# Fitting an antibody to the strands of a flax S-protein homolog

The site on this S-protein homolog from Linum tenue posed a mixed chemical problem. Its strands presented valines and a tryptophan among histidines and acidic groups, so an antibody Fv had to cover nonpolar surface while satisfying polar neighbours.

Target: MHVHVVNELSGGRAVTVHCKSKNNDMGVHVVPPGSEYQWRFRPNIFGNTIFWCHVAKGNVEVVFDAFNEEDKDPWERIHMDNTYWVARDDAVYLRQFWKNNNMVFWRKWP

Starting Fv: VH: QVQLQQSGPGLVKPSGTLSLTCAVSGASSSGYYSWSWVRQSPGRGLEWIGGIDIRRFTKYSPSLKSRVTMSVDQPKNQFSLHLTSVTAADTAVYYCARSSLISAYWGQGTLVTVSS VL: DIQLTQSPSSLSVSVGDRVTITCRASQADHITPAWYQQKPGKAPKLLLYANSKLQSGVPSRFSGSGSGTDFTLTISSLQPEDFATYYCQHDHQSGFFGGGTKVEIK

Predicted structure:
Amino acid sequence: MHVHVVNELSGGRAVTVHCKSKNNDMGVHVVPPGSEYQWRFRPNIFGNTIFWCHVAKGNVEVVFDAFNEEDKDPWERIHMDNTYWVARDDAVYLRQFWKNNNMVFWRKWP
Amino acid sequence: QVQLQQSGPGLVKPSGTLSLTCAVSGASSSGYYSWSWVRQSPGRGLEWIGGIDIRRFTKYSPSLKSRVTMSVDQPKNQFSLHLTSVTAADTAVYYCARSSLISAYWGQGTLVTVSS
Amino acid sequence: DIQLTQSPSSLSVSVGDRVTITCRASQADHITPAWYQQKPGKAPKLLLYANSKLQSGVPSRFSGSGSGTDFTLTISSLQPEDFATYYCQHDHQSGFFGGGTKVEIK
Repeated sequence: MHVHVVNELSGGRAVTVHCKSKNNDMGVHVVPPGSEYQWRFRPNIFGNTIFWCHVAKGNVEVVFDAFNEEDKDPWERIHMDNTYWVARDDAVYLRQFWKNNNMVFWRKWP
Repeated sequence: QVQLQQSGPGLVKPSGTLSLTCAVSGASSSGYYSWSWVRQSPGRGLEWIGGIDIRRFTKYSPSLKSRVTMSVDQPKNQFSLHLTSVTAADTAVYYCARSSLISAYWGQGTLVTVSS
Repeated sequence: DIQLTQSPSSLSVSVGDRVTITCRASQADHITPAWYQQKPGKAPKLLLYANSKLQSGVPSRFSGSGSGTDFTLTISSLQPEDFATYYCQHDHQSGFFGGGTKVEIK
């Protein structure tokens, strides 16, 4: 599985990303404008792998499950073993790159 | 303003159990916060004891893992530490901490003395 | 387990001095340390997270840098309120601390 967290913020702003699972801490990454943080992993054989990500812009932050094997309808999020999360000015979105880059609203910034 | 208030006994007998609670006020109970306990023996540095992440997975320092448990009471917005079989080496100031990606808040500290 | 080694263990300095404190990780894994200030009888205070991100309300004379296994906290011009002990941590949400660096008046 390959997960991407893409910075599409305006105004030259970076996004700070920290993703973890039960056994793996991916570390904190400062993602420049137009860039992304990405990682690969193999889901465990018990079907219960979860990666959750904290993302922040300036003084606001959100958290979401970037990968969760227990989610219903995973194919709305995953295509060719890739998942794209996109930080925009108003929210974090799921990008369905196989559906003409359709953007699914996911988490509103507070 | 987020505030962490610690409570629990400051004196524990050897072989007993150290029990502390950390309550948070001024913050939403919903969230993406991790919790940790850190201690500091007199005149020494900070020692991470362990914590609970937002997905409720626990991680404990290997040196304390056999004696430590932690729990979150989400309705009460409280975080607890239990350390069993204490000795004088466990005498320290104990701090709770509550962190997000961009913030960290610490309790006031609780001196726990292990003495007969 | 990643061990963090801080150096020096103490510094004797004067107001106005440039202070540099180092934190060395035992392995180059994706570490982006946090830095804390602690005064006697007080809880630690977060200064920096994600290596170089300044916490809200922290003066700009504090800065963080480094990569790989070697990280530094710098105080560009020490002020009277900066005499304290400084700690690095693997990250500010969890992980082991360095041994601390005591910054004291000369």

All structures and binding effects here were computed from models, not measured. Numbering runs sequentially along each chain rather than following an antibody scheme.

## 1. The middle of CDR-H3

Heavy-chain L101Q ranked far lower than the starting design. The leucine had rested against target T16, V28, H54, V55 and A56, with a backbone hydrogen bond to E61. The mutant had no reliable pose, suggesting that a flexible amide could not replace leucine's compact hydrocarbon in this largely nonpolar patch.

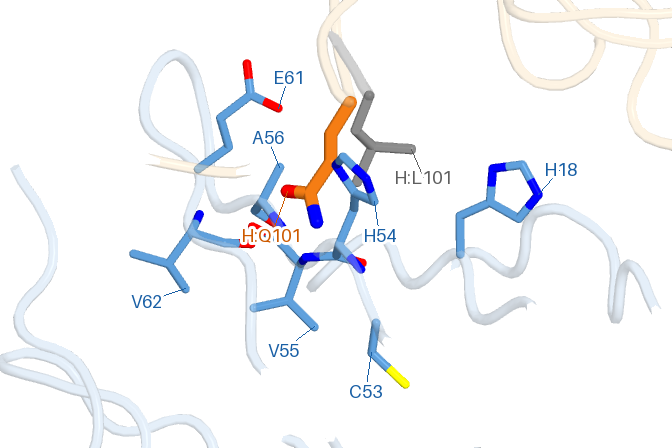
Heavy-chain L101Q on the earlier pose near target H54, V55 and A56, with the old side chain gray, the new orange and the target blue. Throughout, dashed lines are the polar contacts of just the one model drawn; the discussion ignores those that don't recur across predictions.

## 2. CDR-H1 and the light-chain loops

Heavy-chain Y32T with light-chain H30N + A50I + D91Q left computed binding about level. T32 kept target E61 and V63 but lost V62. In the light chain, N30 traded target M26 for hydrogen bonds to V28 and H29, I50 moved from V28 to T16, and Q91 removed a negative charge near D25. Light-chain Q93 lost its bond to target H18. Gains and losses may have cancelled, and the starting design stayed.

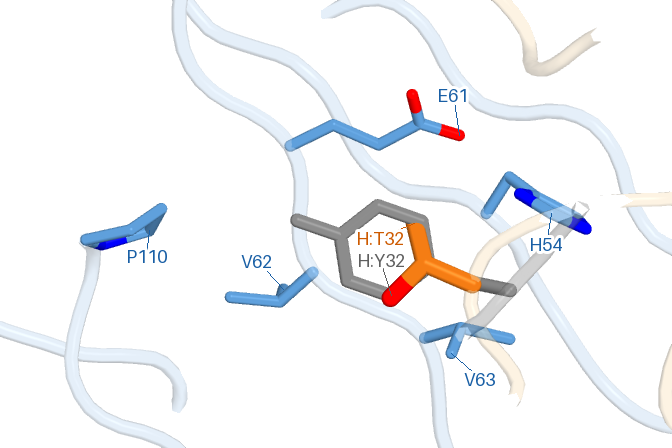
Heavy-chain Y32T beside target E61, V62 and V63.

## 3. Rearranging the aromatics

Heavy-chain Y32F + D53Y + F57I + L101F was far less likely to bind, by the model. These positions had covered the target's E61–V63 strand, W52 and the patch around H54, and no dependable pose remained. A ring at 101 may have been too bulky, though any of the swaps could have contributed.

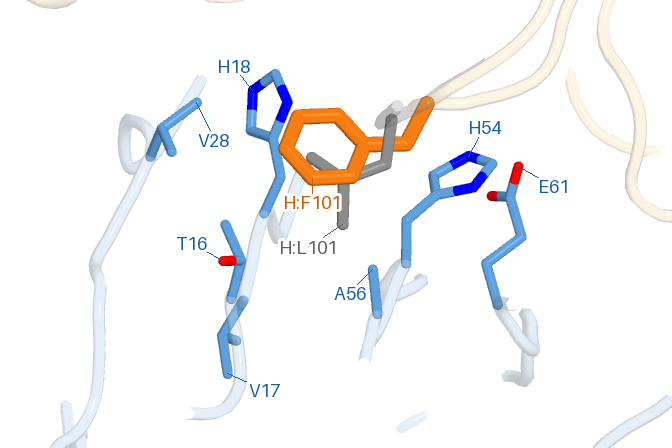
Heavy-chain L101F near target T16, V28 and H54.

## 4. Leucines along one strand

With heavy-chain Y32L + I102L, computed binding went up. L32 preserved the tyrosine's contacts with target E61, V62 and V63, plausibly because hydrocarbon suited the valines. L102 kept target N59, V60 and E61, and added A56 and a backbone hydrogen bond to E61. The pair was carried forward, with the credit undivided.

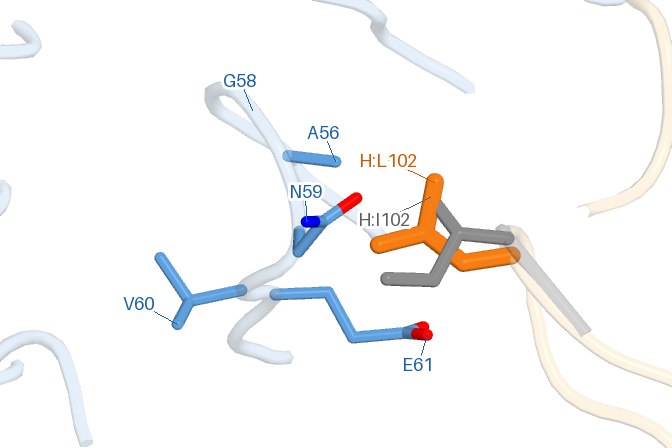
Heavy-chain I102L beside target A56, N59, V60 and E61.

## 5. Swaps across four loops

Heavy-chain L32I + D53G + L101N with light-chain D91S ranked far below the best design so far. The model could not place it with confidence. N101 put an amide where leucine had met target T16, V28 and H54, echoing the glutamine mutant, but G53 also removed a side chain that had touched target W52.

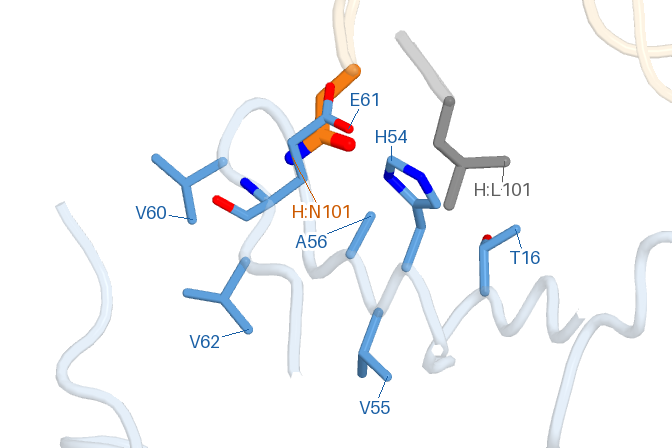
Heavy-chain L101N on the earlier pose near target T16, H54 and A56.

## 6. The edge of CDR-H1

Heavy-chain G31D was predicted to bind more tightly and joined the best design so far. Both glycine and aspartate only grazed target V63, so contacts did not explain the gain. Replacing a flexible glycine may have steadied the loop.

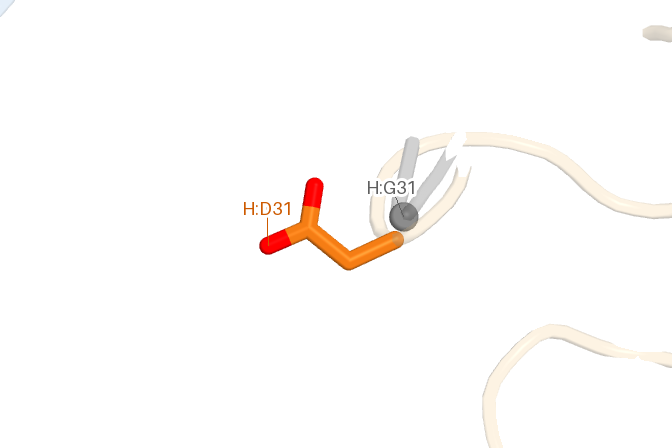
Heavy-chain G31D, with no target residue close enough to draw.

## 7. A charge in CDR-H3

Computed binding fell steeply with heavy-chain L102K + S103T. L102 had lain against target A56 and N59–E61, while S103 had only brushed E61. The mutant found no convincing pose. Lysine's charge may have suited the alanine and valine poorly despite the nearby glutamate, although threonine's share was unknown.

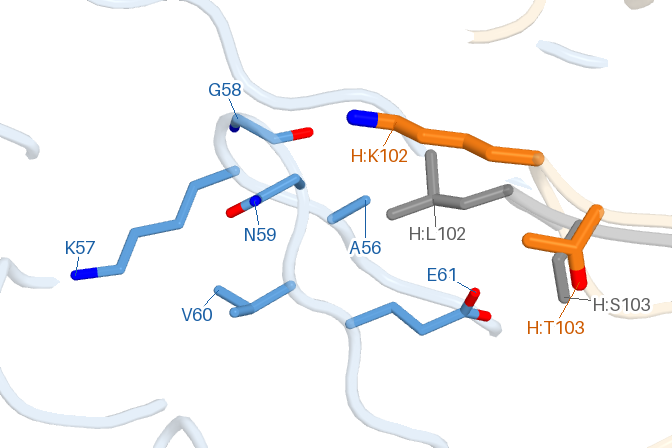
Heavy-chain L102K + S103T on the earlier pose near target A56, V60 and E61.

## 8. Proline in CDR-H3

Heavy-chain L102P alone made the design much less likely to bind, by the model, and left its pose uncertain. Proline cannot donate a backbone hydrogen bond, but the original isoleucine had managed without one to target E61. A distorted loop or poorer packing against target N59–E61 therefore seemed the likelier cause.

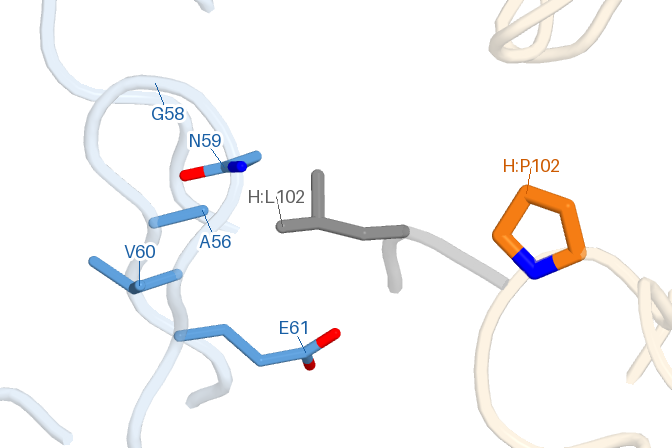
Heavy-chain L102P on the earlier pose near target N59, V60 and E61.

## 9. CDR-H2 and CDR-H3 together

Heavy-chain R55K + F57L + S100N + S103P was predicted to bind far more weakly. K55 kept the charge but lost arginine's packing on target W52 and its salt bridge to D65. Heavy-chain R56 took over both without rescuing the mutant. L57 still touched target K22 and W52, while N100 met E61 without serine's hydrogen bond and P103 made no lasting contact. Several anchors had shifted at once, so no single swap could be blamed.

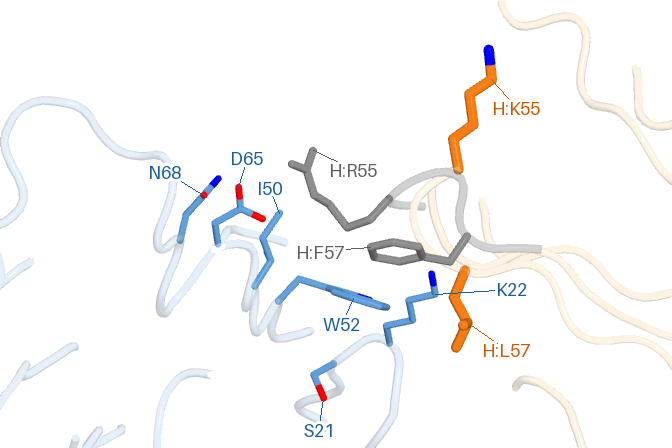
Heavy-chain F57L + R55K near target K22, W52 and D65.

## 10. Tyrosine and threonine

Heavy-chain F57Y + S99T ranked about the same as the best design so far and was not kept. Y57 lay against target K22 and W52 as phenylalanine had, and neither residue at 99 engaged the target steadily. Heavy-chain R55 picked up target I50, with no evident benefit.

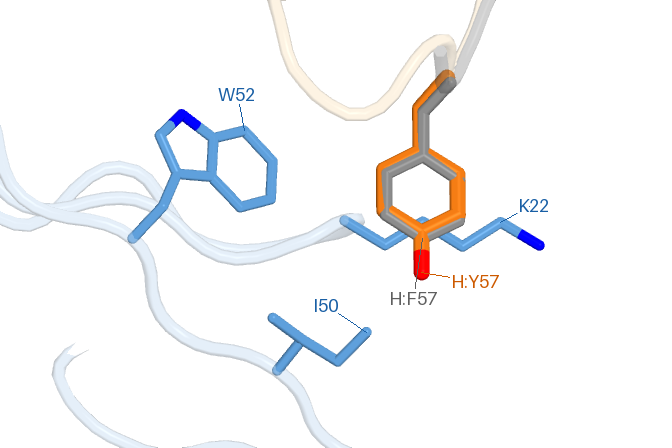
Heavy-chain F57Y beside target K22 and W52.

## 11. Changes in every heavy-chain loop

For heavy-chain D31F + F57Q + L101H + S103R, computed binding dropped sharply. No trustworthy pose emerged. Q57 removed the ring beside target W52, H101 put a polar ring in leucine's patch, and the other swaps enlarged residues that had scarcely touched the target. The result fitted a preference for leucine at 101 without isolating it.

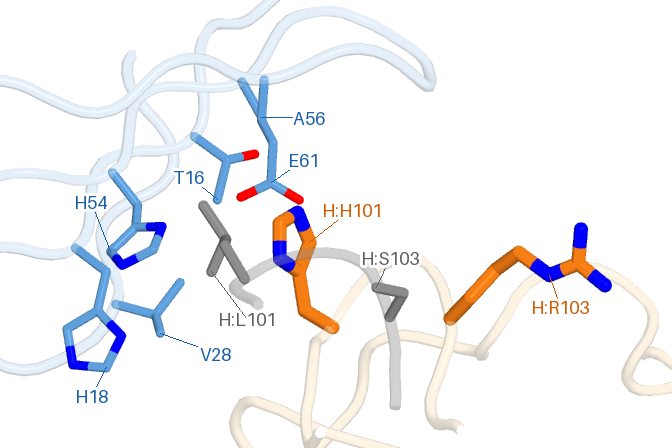
Heavy-chain L101H + S103R on the earlier pose near target T16, H54 and E61.

## 12. Shortening two polar side chains

Heavy-chain R55N + S100G ranked much lower. N55 lost target W52 and D65, and G100 had no hydroxyl to offer E61. Heavy-chain L32 also came away from the target's E61–V63 strand. New salt bridges, from heavy-chain R56 to target D65 and heavy-chain D53 to target K20, apparently could not make up for these losses.

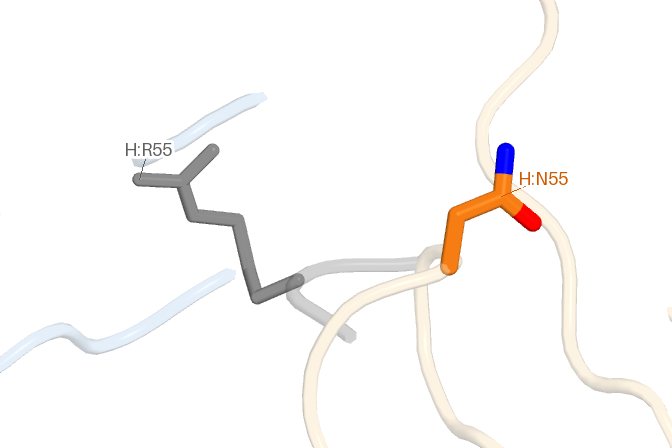
Heavy-chain R55N, with the old binder laid onto the new pose and no target residue close enough to draw.

## 13. Revisiting positions 32 and 102

Heavy-chain L32Y + L102I, which restored two starting residues, was predicted to bind more weakly. Y32 now reached only target V63, losing E61 and V62. I102 held target N59–E61 but gave up A56 and the backbone bond. Thinner coverage of this strand probably explained the decline.

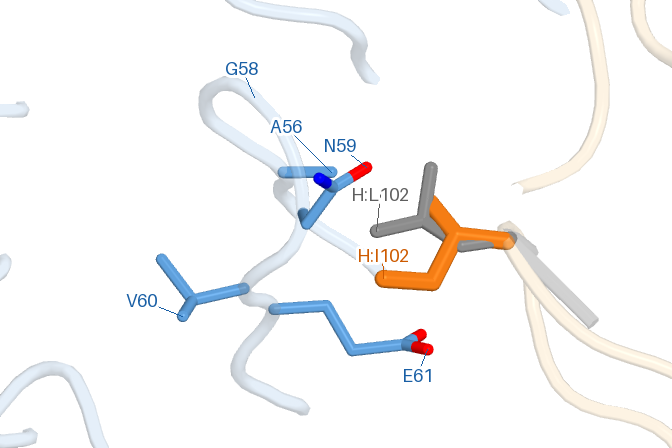
Heavy-chain L102I beside target A56, V60 and E61.

## 14. Paired swaps on each chain

Computed binding rose with heavy-chain F57Y + L102I and light-chain H30N + S94P, and all were kept. Y57 retained target K22 and W52, heavy-chain R55 reached I50, and I102 again gave up A56 and the backbone bond. N30 lost histidine's hold on target M26, and P94 made no steady contact.

However, light-chain T32 and D91 gained hydrogen bonds to the target's V28 backbone, and D91 no longer sat near the like-charged target D25. This repositioning may have driven the gain, though no swap was isolated.

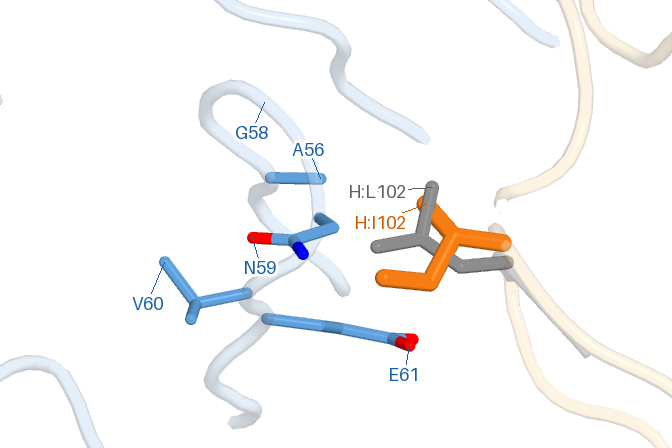
Heavy-chain L102I near target N59, V60 and E61.

## 15. Histidine and tyrosine in CDR-H2

Heavy-chain I54H + K59Y was less likely to bind, by the model, and was dropped. H54 touched target W52 and V63 as isoleucine had, while Y59 gained a hydrogen bond to the target's K22 backbone. The contacts alone did not explain the decline, though polar histidine may have suited those nonpolar neighbours less well.

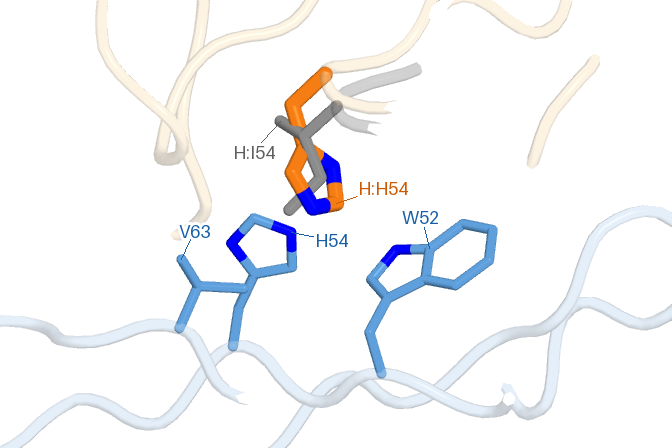
Heavy-chain I54H beside target W52 and V63.

## What this target wants

The best design overall was mutant 14, which ranked far above the start and had a confidently modelled interface. It carried heavy-chain G31D + Y32L + F57Y and light-chain H30N + S94P, with heavy-chain 102 back at isoleucine.

Final Fv: VH: QVQLQQSGPGLVKPSGTLSLTCAVSGASSSDLYSWSWVRQSPGRGLEWIGGIDIRRYTKYSPSLKSRVTMSVDQPKNQFSLHLTSVTAADTAVYYCARSSLISAYWGQGTLVTVSS VL: DIQLTQSPSSLSVSVGDRVTITCRASQADNITPAWYQQKPGKAPKLLLYANSKLQSGVPSRFSGSGSGTDFTLTISSLQPEDFATYYCQHDHQPGFFGGGTKVEIK

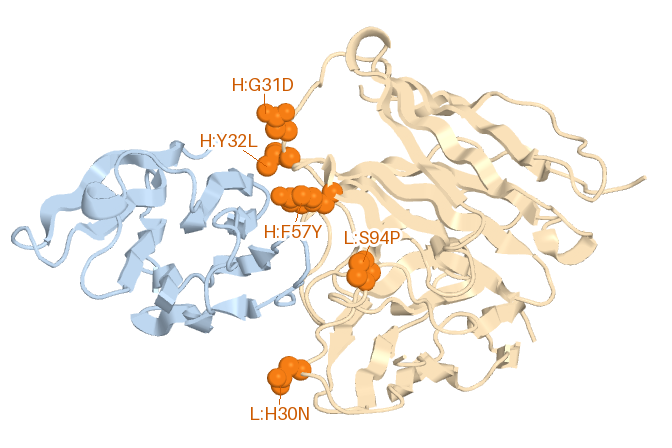
The final complex, with the target pale blue, the binder pale orange and side chains that differ from the start as orange spheres.

The predictions favored aliphatic heavy-chain residues on the target's strands: L101 against T16, V28 and H54, leucine or isoleucine at 102 along N59–E61, and L32 over E61–V63. Around target W52, they favored keeping heavy-chain I54, an aromatic ring at 57, and R55 reaching to target D65. Heavy-chain S100 and the L101 backbone supplied hydrogen bonds to target E61, and D31 helped for reasons the contacts left open. The light chain appeared best placed when it bonded to the target's V28 backbone and kept its D91 clear of target D25.

The clearest swaps to avoid were heavy-chain L101Q and L102P. Every other replacement of L101, lysine at 102, and joint changes to R55 and S100 also ranked far lower, though only in combinations.